Mutating an antibody Fv against an antibiotic biosynthesis monooxygenase

The target, a monooxygenase from unclassified Gammaproteobacteria: MTVVLEGYIRVPPNEIKTLRYKLQAHIEQTLDEESCLAFEVTQDDHDPGVFHVFEKFVDEEAFNAHQARIKVSEWGAVSKNVIRFYCKRREA

The starting Fv: VH: EVQLVESGGGLVQPGGSLRLSCAASGLKLKKDAFSWVRQAPGKGLEWVSVFRNPESFKNADSVKGRFTISRDNSKNTLYLQMNSLRAEDTAVYYCARLNFLRGIDVWGQGTTVTVSS VL: DIQMTQSPSSLSASVGDRVTITCRASQSIFYRLNWYQQKPGKAPKLLIYAADILESGVPSRFSGSGSGTDFTLTISSLQPEDFAIYYCQELENSSFKSTFGPGTKVDIK

A model of the two together, with the target as the first chain:
């Protein structure tokens, strides 16, 4: 069962520039994970503080390992003021 | 380090077809997004097509229904199938990588397509 | 669709001059504006992204400014290798669709 996470995040206005820069590194690092099937982030065309997120992992164990890595990553450290709005589901 | 190399350009008659290839090195195409951009002789740059994944791709209106972008992950190669070619499709065609932060950050050297009788 | 214009269409300048090129979008694109340099017979090269962020390896004499609809590329002291055509580009974040400006040619005086 693959795991899909889909939704968006809200970044404080004064952190948008910095977090866009850090997001690129986070995307690259996540895509280097063999068990990551998709990791897509797009900044909203009309609200620059909103970033849409789509993530897909081979299974629950892979997703949990990714979440654990984020907690100790540079992205985890710099994104502490980000508000996250996600739905998680399993797919065949 | 990423490199993109286009091939498959040439001379073709109006109504004809060509398939352009873009071979990538220094990355796996599987997870990146890519674009084709063209430049007619003496003219500016024109976006043609974008491919993020098999379920997320789009063509410019000027080529809609005639061009198809696709990716072969086993060959690490992006394709642009061009059908029903017209004189106004004459251009240098560039393959380009897209990333979240920088937009188009890597360009190939281009391949020339000439559509004439 | 978003229309992009550039001004001037061409200019002549001497080495050492300060050069300013403007780009205008038909509607607000926030910071979604890139600048590219293209030399004859070569592929374009990214100079500035997100309106004002310099790409790695690009000389600090290049700078970008602006937001919304009006944007500026500045070369603070023109060098011989800067003679080229400069393009602005808007990019839709959600689709990666884009529109390029018509270009500004910078020639040696």
């Amino acid at each position: 069962m693959t795991v899909v996470l889909e939704g968006y995040i809200r970044v404080p206005p004064n952190e948008i520039k910095t977090l866009r820069y850090k997001l690129q590194a986070h995307i690259e690092q996540t895509l280097d994970e063999e068990s990551c099937l998709a990791f897509e982030v797009t900044q909203d065309d009309h609200d620059p503080g909103v970033f849409h997120v789509f993530e897909k992992f081979v299974d629950e164990e892979a997703f949990n390992a990714h979440q654990a890595r984020i907690k100790v990553s540079e992205w985890g450290a710099v994104s502490k003021n980000v508000i996250r709005f996600y739905c998680k589901r399993r797919e065949a | 380090e990423v490199q993109l190399v286009e091939s498959g350009g040439g001379l073709v008659q109006p109504g004809g077809s060509l398939r352009l290839s873009c071979a990538a090195s220094g990355l796996k195409l599987k997870k990146d997004a890519f674009s084709w951009v063209r430049q007619a002789p003496g003219k500016g740059l024109e976006w043609v097509s974008v491919f993020r994944n098999p379920e997320s791709f789009k063509n410019a209106d000027s080529v809609k229904g005639r061009f198809t972008i696709s990716r072969d992950n086993s060959k690490n190669t992006l394709y642009l199938q061009m059908n029903s070619l017209r004189a106004e499709d004459t251009a240098v065609y560039y393959c380009a990588r897209l990333n979240f932060l920088r937009g188009i950050d890597v360009w190939g050297q281009g391949t020339t397509v000439t559509v004439s009788s | 669709d978003i229309q992009m214009t550039q001004s001037p269409s061409s200019l002549s300048a001497s080495v050492g001059d300060r050069v300013t090129i403007t780009c205008r979008a038909s509607q607000s694109i926030f910071y979604r504006l890139n600048w590219y340099q293209q030399k004859p017979g070569k592929a374009p090269k990214l100079l500035i992204y997100a309106a004002d962020i310099l790409e790695s390896g690009v000389p600090s004499r290049f700078s970008g400014s602006g937001s919304g609809t009006d944007f500026t590329l500045t070369i603070s002291s023109l060098q011989p290798e800067d003679f080229a055509i400069y393009y602005c580009q808007e990019l839709e974040n959600s689709s990666f669709k884009s529109t390029f400006g018509p270009g500004t040619k910078v020639d040696i005086k």

The site spans a target helix (Arg20 to Leu31), a strand around Glu40 and an acidic loop around Asp45. Antibody residues carry H: or L: for the heavy or light chain and are numbered sequentially along each; target residues have no prefix. Nothing here is measured in a lab: every structure and outcome is a computed prediction. Each variant is compared with the parent sequence, the best design so far.

H:Leu101, in CDR-H3, packs against Arg20, Tyr21 and Gln24, and its backbone hydrogen-bonds to Gln24. What does H:Leu101Val do?

Result: The variant ranks lower, and its placement is uncertain. Valine may be too short to reach the helix.

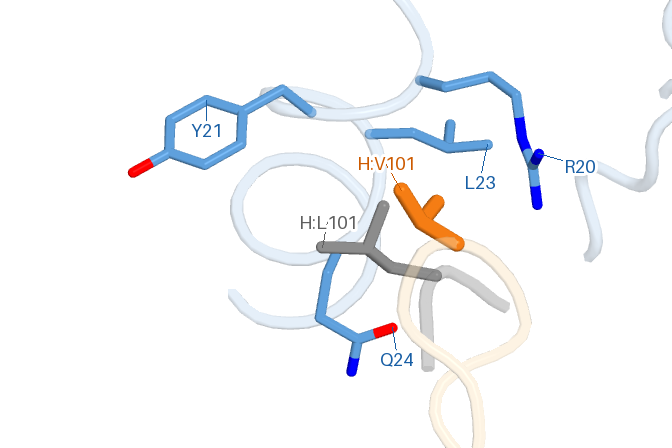
H:Leu101Val near Arg20, Tyr21 and Gln24, with the old side chain gray, the new one orange and target residues blue. These views use one predicted model apiece and draw its polar contacts as dashes; the discussion ignores those that don't recur across predictions.

L:Asn93, in CDR-L3, rests on Gln43 and hydrogen-bonds to its backbone, while its own backbone bonds to Asp45. How does L:Asn93Leu fare?

Result: It underperforms in silico, with no reliable binding mode. Leucine is similar in size but cannot make the side-chain hydrogen bond, which may explain the drop.

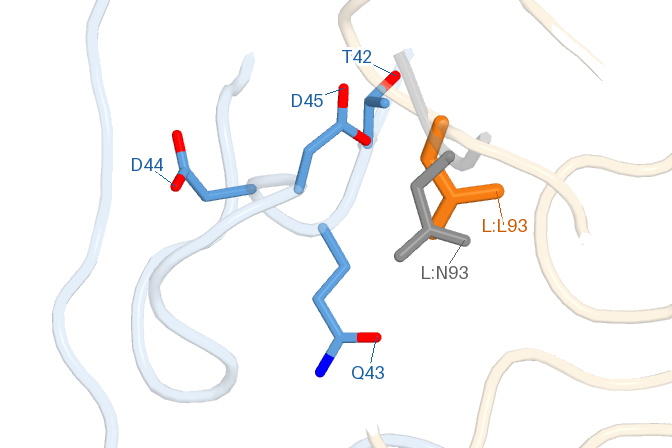
L:Asn93Leu beside Gln43 and Asp45.

What if the leucine lying against Arg20, Tyr21 and Gln24 becomes aromatic, through H:Leu101Tyr?

Result: This ranks far higher and becomes the parent sequence. The antibody shifts on the target. Tyrosine packs against Arg20, Leu23, Gln24 and Ile27 and hydrogen-bonds to the Arg20 backbone, while H:Arg102 gains a salt bridge to Glu28. A broad ring with a polar tip seems to suit this partly hydrophobic helix face.

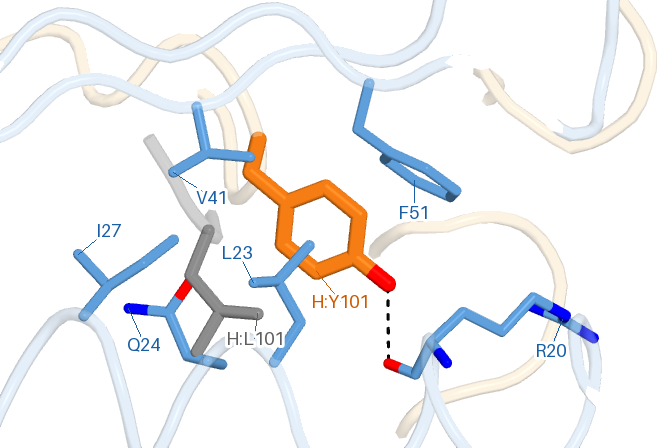
H:Leu101Tyr near Arg20, Leu23, Gln24 and Ile27, with the old binder laid onto the new pose.

In the shifted arrangement, H:Phe100 lies against Glu40 and Thr42. What happens with H:Phe100Thr?

Result: The variant underperforms badly in silico and cannot be placed with confidence. Threonine probably covers too little of the strand to replace the ring.

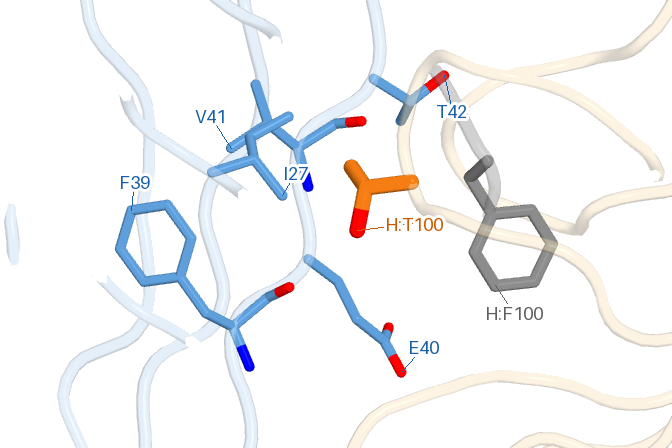
H:Phe100Thr near Glu40 and Thr42, with the variant laid onto the earlier pose.

L:Phe30, in CDR-L1, touches Asp45, His46 and Pro48. How does L:Phe30Ile compare?

Result: It outperforms the parent sequence in silico by a wide margin and replaces it. Isoleucine packs against Gln43, His46, Asp47 and Pro48, and L:Asn93 now reaches His52. A compact, branched side chain may nestle into the loop better than a flat ring.

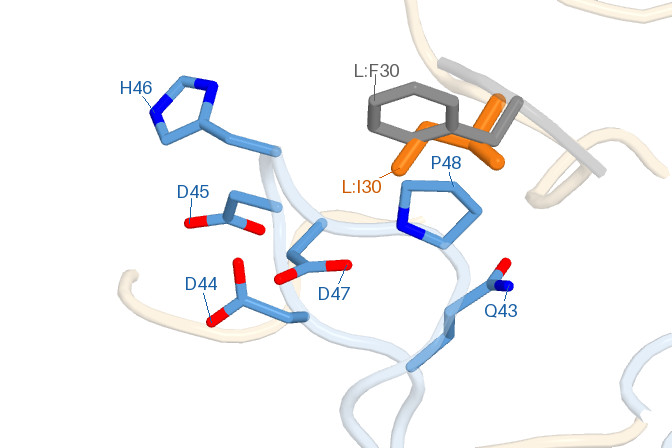
L:Phe30Ile beside Gln43 and the loop from Asp44 to Pro48.

With L:Ile30 against Gln43, His46, Asp47 and Pro48, what does the isomer swap L:Ile30Leu do?

Result: The ranking is essentially unchanged, and isoleucine stays. Leucine touches the same residues, suggesting that aliphatic character matters more than where the chain branches.

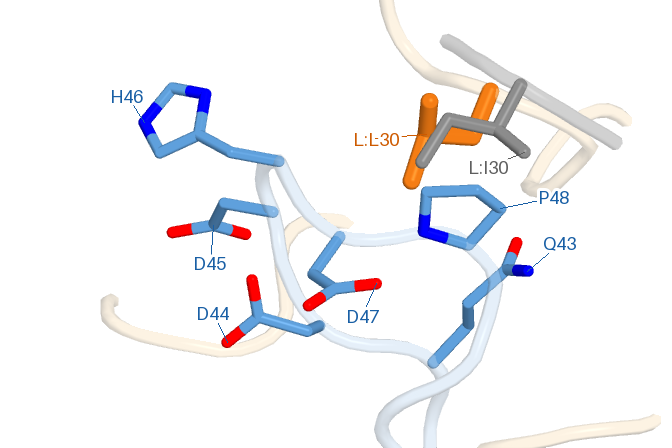
L:Ile30Leu beside Gln43, His46, Asp47 and Pro48.

Next to that loop-facing isoleucine, L:Tyr31 packs on Arg20. What comes of L:Ile30Phe/L:Tyr31Phe?

Result: The pair ranks far lower. L:Phe30 touches only His46 and Pro48, while L:Phe31 keeps Arg20 and adds Gln43. The earlier comparison at L:30 makes the returning ring a likely cause, though losing the tyrosine hydroxyl could contribute.

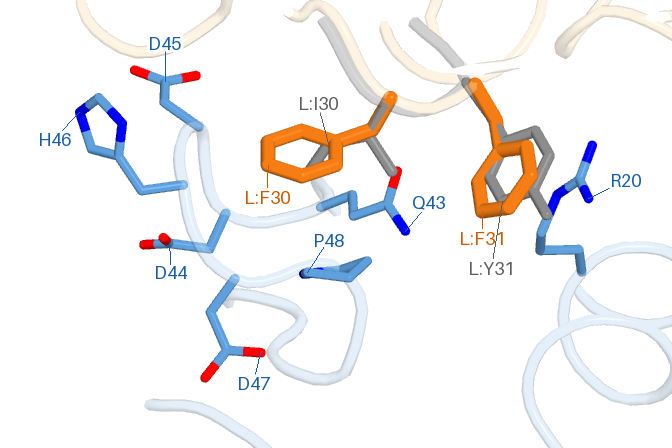
L:Ile30Phe/L:Tyr31Phe near Arg20, Gln43, His46 and Pro48.

H:Arg102, in CDR-H3, packs on Gln24 and forms a salt bridge with Glu28. What is the effect of H:Arg102Thr?

Result: In silico, it underperforms by a large margin. Threonine still touches Gln24, but the charge pair is gone, which probably accounts for the fall.

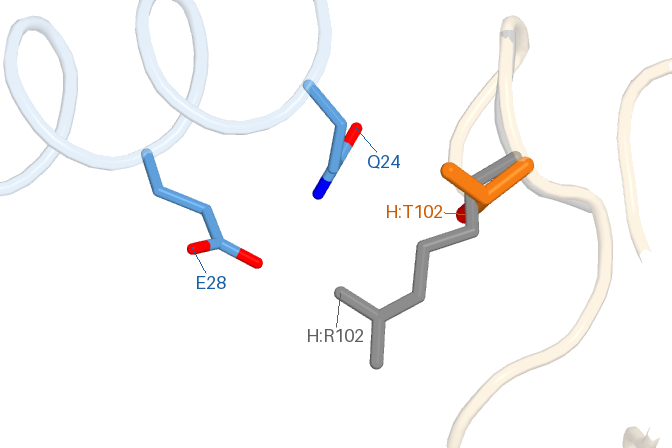
H:Arg102Thr beside Gln24 and Glu28.

H:Asn99 only grazes Gln24 and Ile27. L:Asn93 now hydrogen-bonds to Thr42, packs on Thr42 and His52, and retains its backbone bond to Asp45. How does H:Asn99His/L:Asn93His do?

Result: This variant ranks lower. H:His99 makes no lasting contact, and L:His93 keeps the packing and backbone bond but loses the hydrogen bond to Thr42. That loss may matter, although either mutation could be responsible.

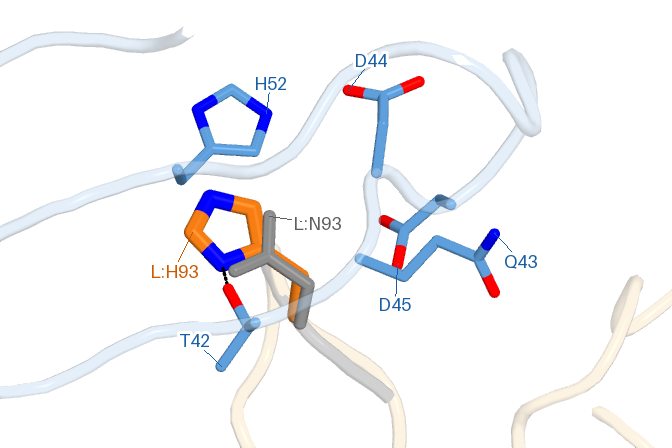
L:Asn93His near Thr42, Asp45 and His52.

H:Arg52, in CDR-H2, lies against Glu40 and forms a salt bridge with it. What follows from H:Arg52Asn?

Result: It ranks much lower. Asparagine hydrogen-bonds to Glu40, but a short neutral amide appears to be a poor substitute for a long positive side chain. Some light-chain packing on Gln43 and His52 also disappears.

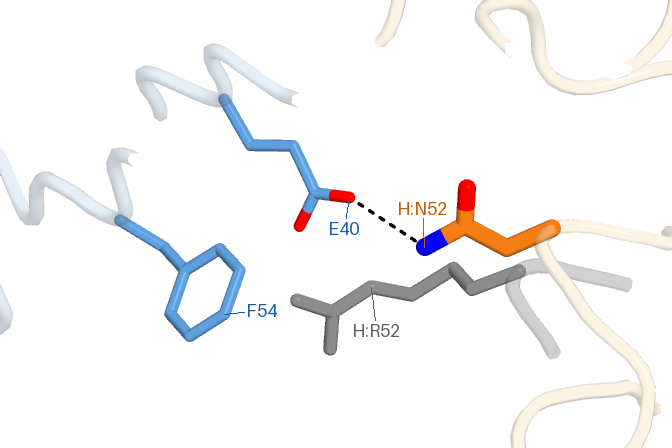
H:Arg52Asn near Glu40 and Phe54.

L:Tyr31 rests on Arg20, while L:Arg32 packs on Gln43 and Asp45, pairing with the charge of Asp45 and hydrogen-bonding to its backbone. What about L:Tyr31Pro/L:Arg32Ile?

Result: The combination underperforms severely in silico, leaving no dependable pose. Isoleucine cannot form the salt bridge and proline may distort CDR-L1, but their effects cannot be separated.

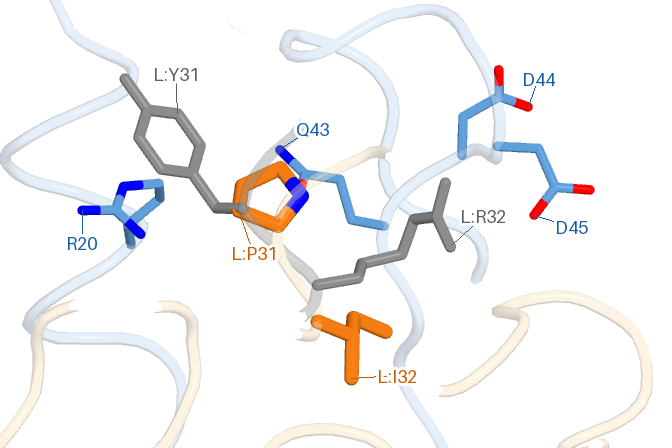
L:Tyr31Pro/L:Arg32Ile near Arg20, Gln43 and Asp45, with the variant laid onto the earlier pose.

H:Asp32, in CDR-H1, just brushes Leu31, and L:Arg32 engages Gln43 and Asp45. How does H:Asp32Tyr/L:Arg32Lys fare?

Result: It ranks higher, and both mutations enter the parent sequence. Tyrosine packs on Leu31. Lysine keeps the Asp45 salt bridge and Gln43 packing, and hydrogen-bonds to the Gln43 backbone. Covering a hydrophobic residue while preserving the charge pair plausibly helps, but neither mutation is tested alone.

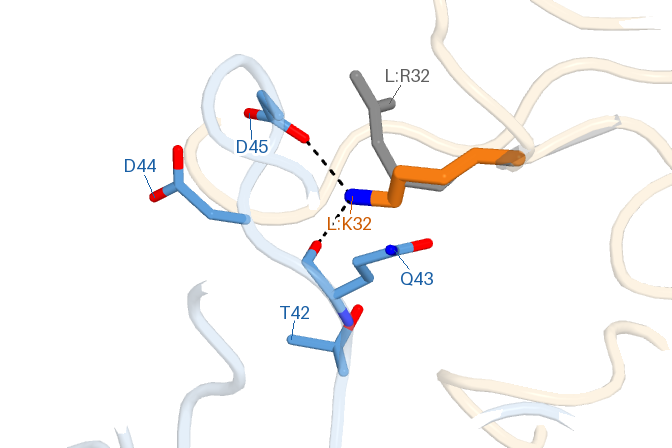
L:Arg32Lys beside Gln43 and Asp45.

H:Tyr101 spans Arg20, Leu23, Gln24 and Ile27 and bonds to the Arg20 backbone. What does H:Tyr101Ser do?

Result: The variant ranks far lower. Serine hydrogen-bonds to the Val41 backbone but gives up the helix packing, so a hydroxyl without the ring seems insufficient.

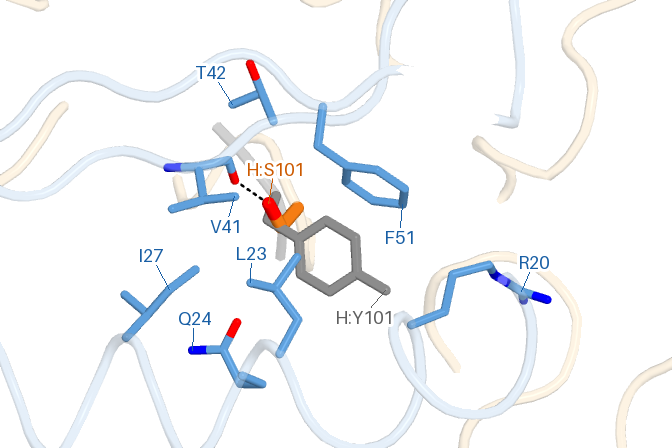
H:Tyr101Ser near Arg20, Leu23, Ile27 and Val41.

And if that same helix-covering tyrosine gives way to a longer polar residue, in H:Tyr101Gln?

Result: It underperforms in silico, though less than serine does. Glutamine touches Leu23 and hydrogen-bonds to the Gln43 backbone. Its length probably recovers part of the ring's packing.

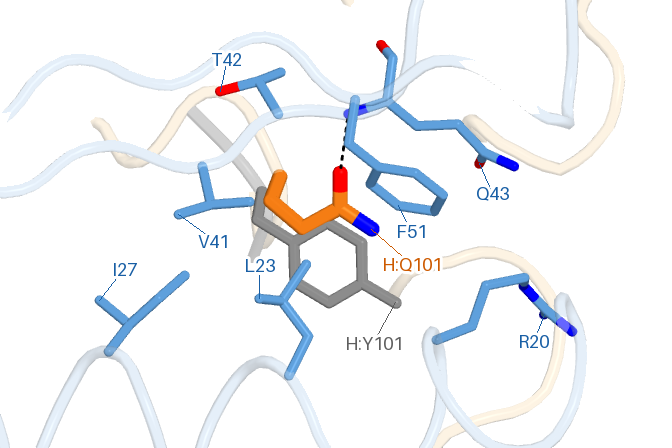
H:Tyr101Gln near Leu23, Ile27 and Gln43.

L:Lys32 packs on Gln43, bonds to its backbone and forms a salt bridge with Asp45. How does L:Lys32Thr compare?

Result: It ranks far below the parent sequence. Threonine loses those contacts and merely skims Arg20, suggesting that this position needs reach and positive charge.

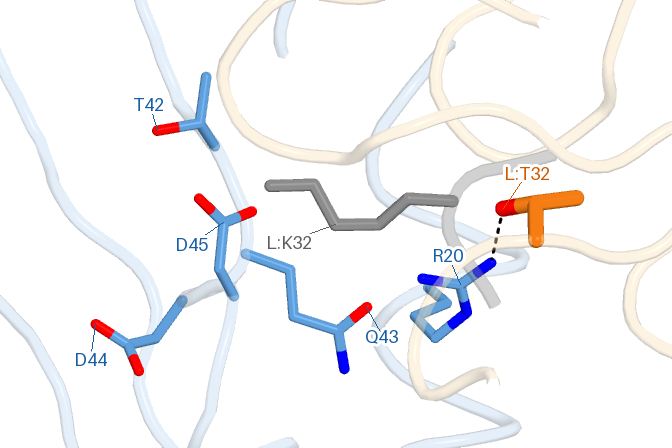
L:Lys32Thr near Arg20, Gln43 and Asp45.

The best design carries H:Asp32Tyr/H:Leu101Tyr/L:Phe30Ile/L:Arg32Lys. It ranks far higher than the start, with a confidently predicted interface.

Its sequence: VH: EVQLVESGGGLVQPGGSLRLSCAASGLKLKKYAFSWVRQAPGKGLEWVSVFRNPESFKNADSVKGRFTISRDNSKNTLYLQMNSLRAEDTAVYYCARLNFYRGIDVWGQGTTVTVSS VL: DIQMTQSPSSLSASVGDRVTITCRASQSIIYKLNWYQQKPGKAPKLLIYAADILESGVPSRFSGSGSGTDFTLTISSLQPEDFAIYYCQELENSSFKSTFGPGTKVDIK

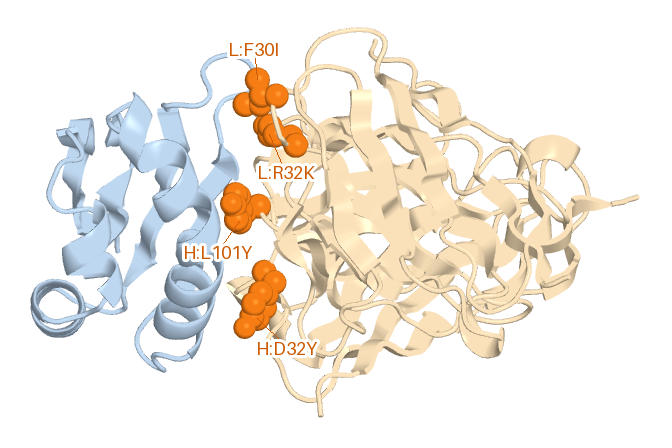
The final complex, with the target pale blue, the binder pale orange and side chains that differ from the start as orange spheres.

What does this target want from a binder? The predictions favor aromatic bulk in CDR-H3: tyrosine at H:101 across the helix and phenylalanine at H:100 against Glu40. They also favor long positive side chains facing the site's acids, with H:Arg52 at Glu40, H:Arg102 at Glu28 and lysine or arginine at L:32 for Asp45. L:30 does best with isoleucine or leucine near Pro48, and L:93 with asparagine beside Thr42. H:Tyr32 on Leu31 may help, though its own share is unknown.

The changes predicted to do harm are shrinking the CDR-H3 rings, neutralizing those positive residues, returning phenylalanine to L:30 and putting leucine at L:93. In these models, a new hydrogen bond does not make up for a lost salt bridge or broad aromatic packing.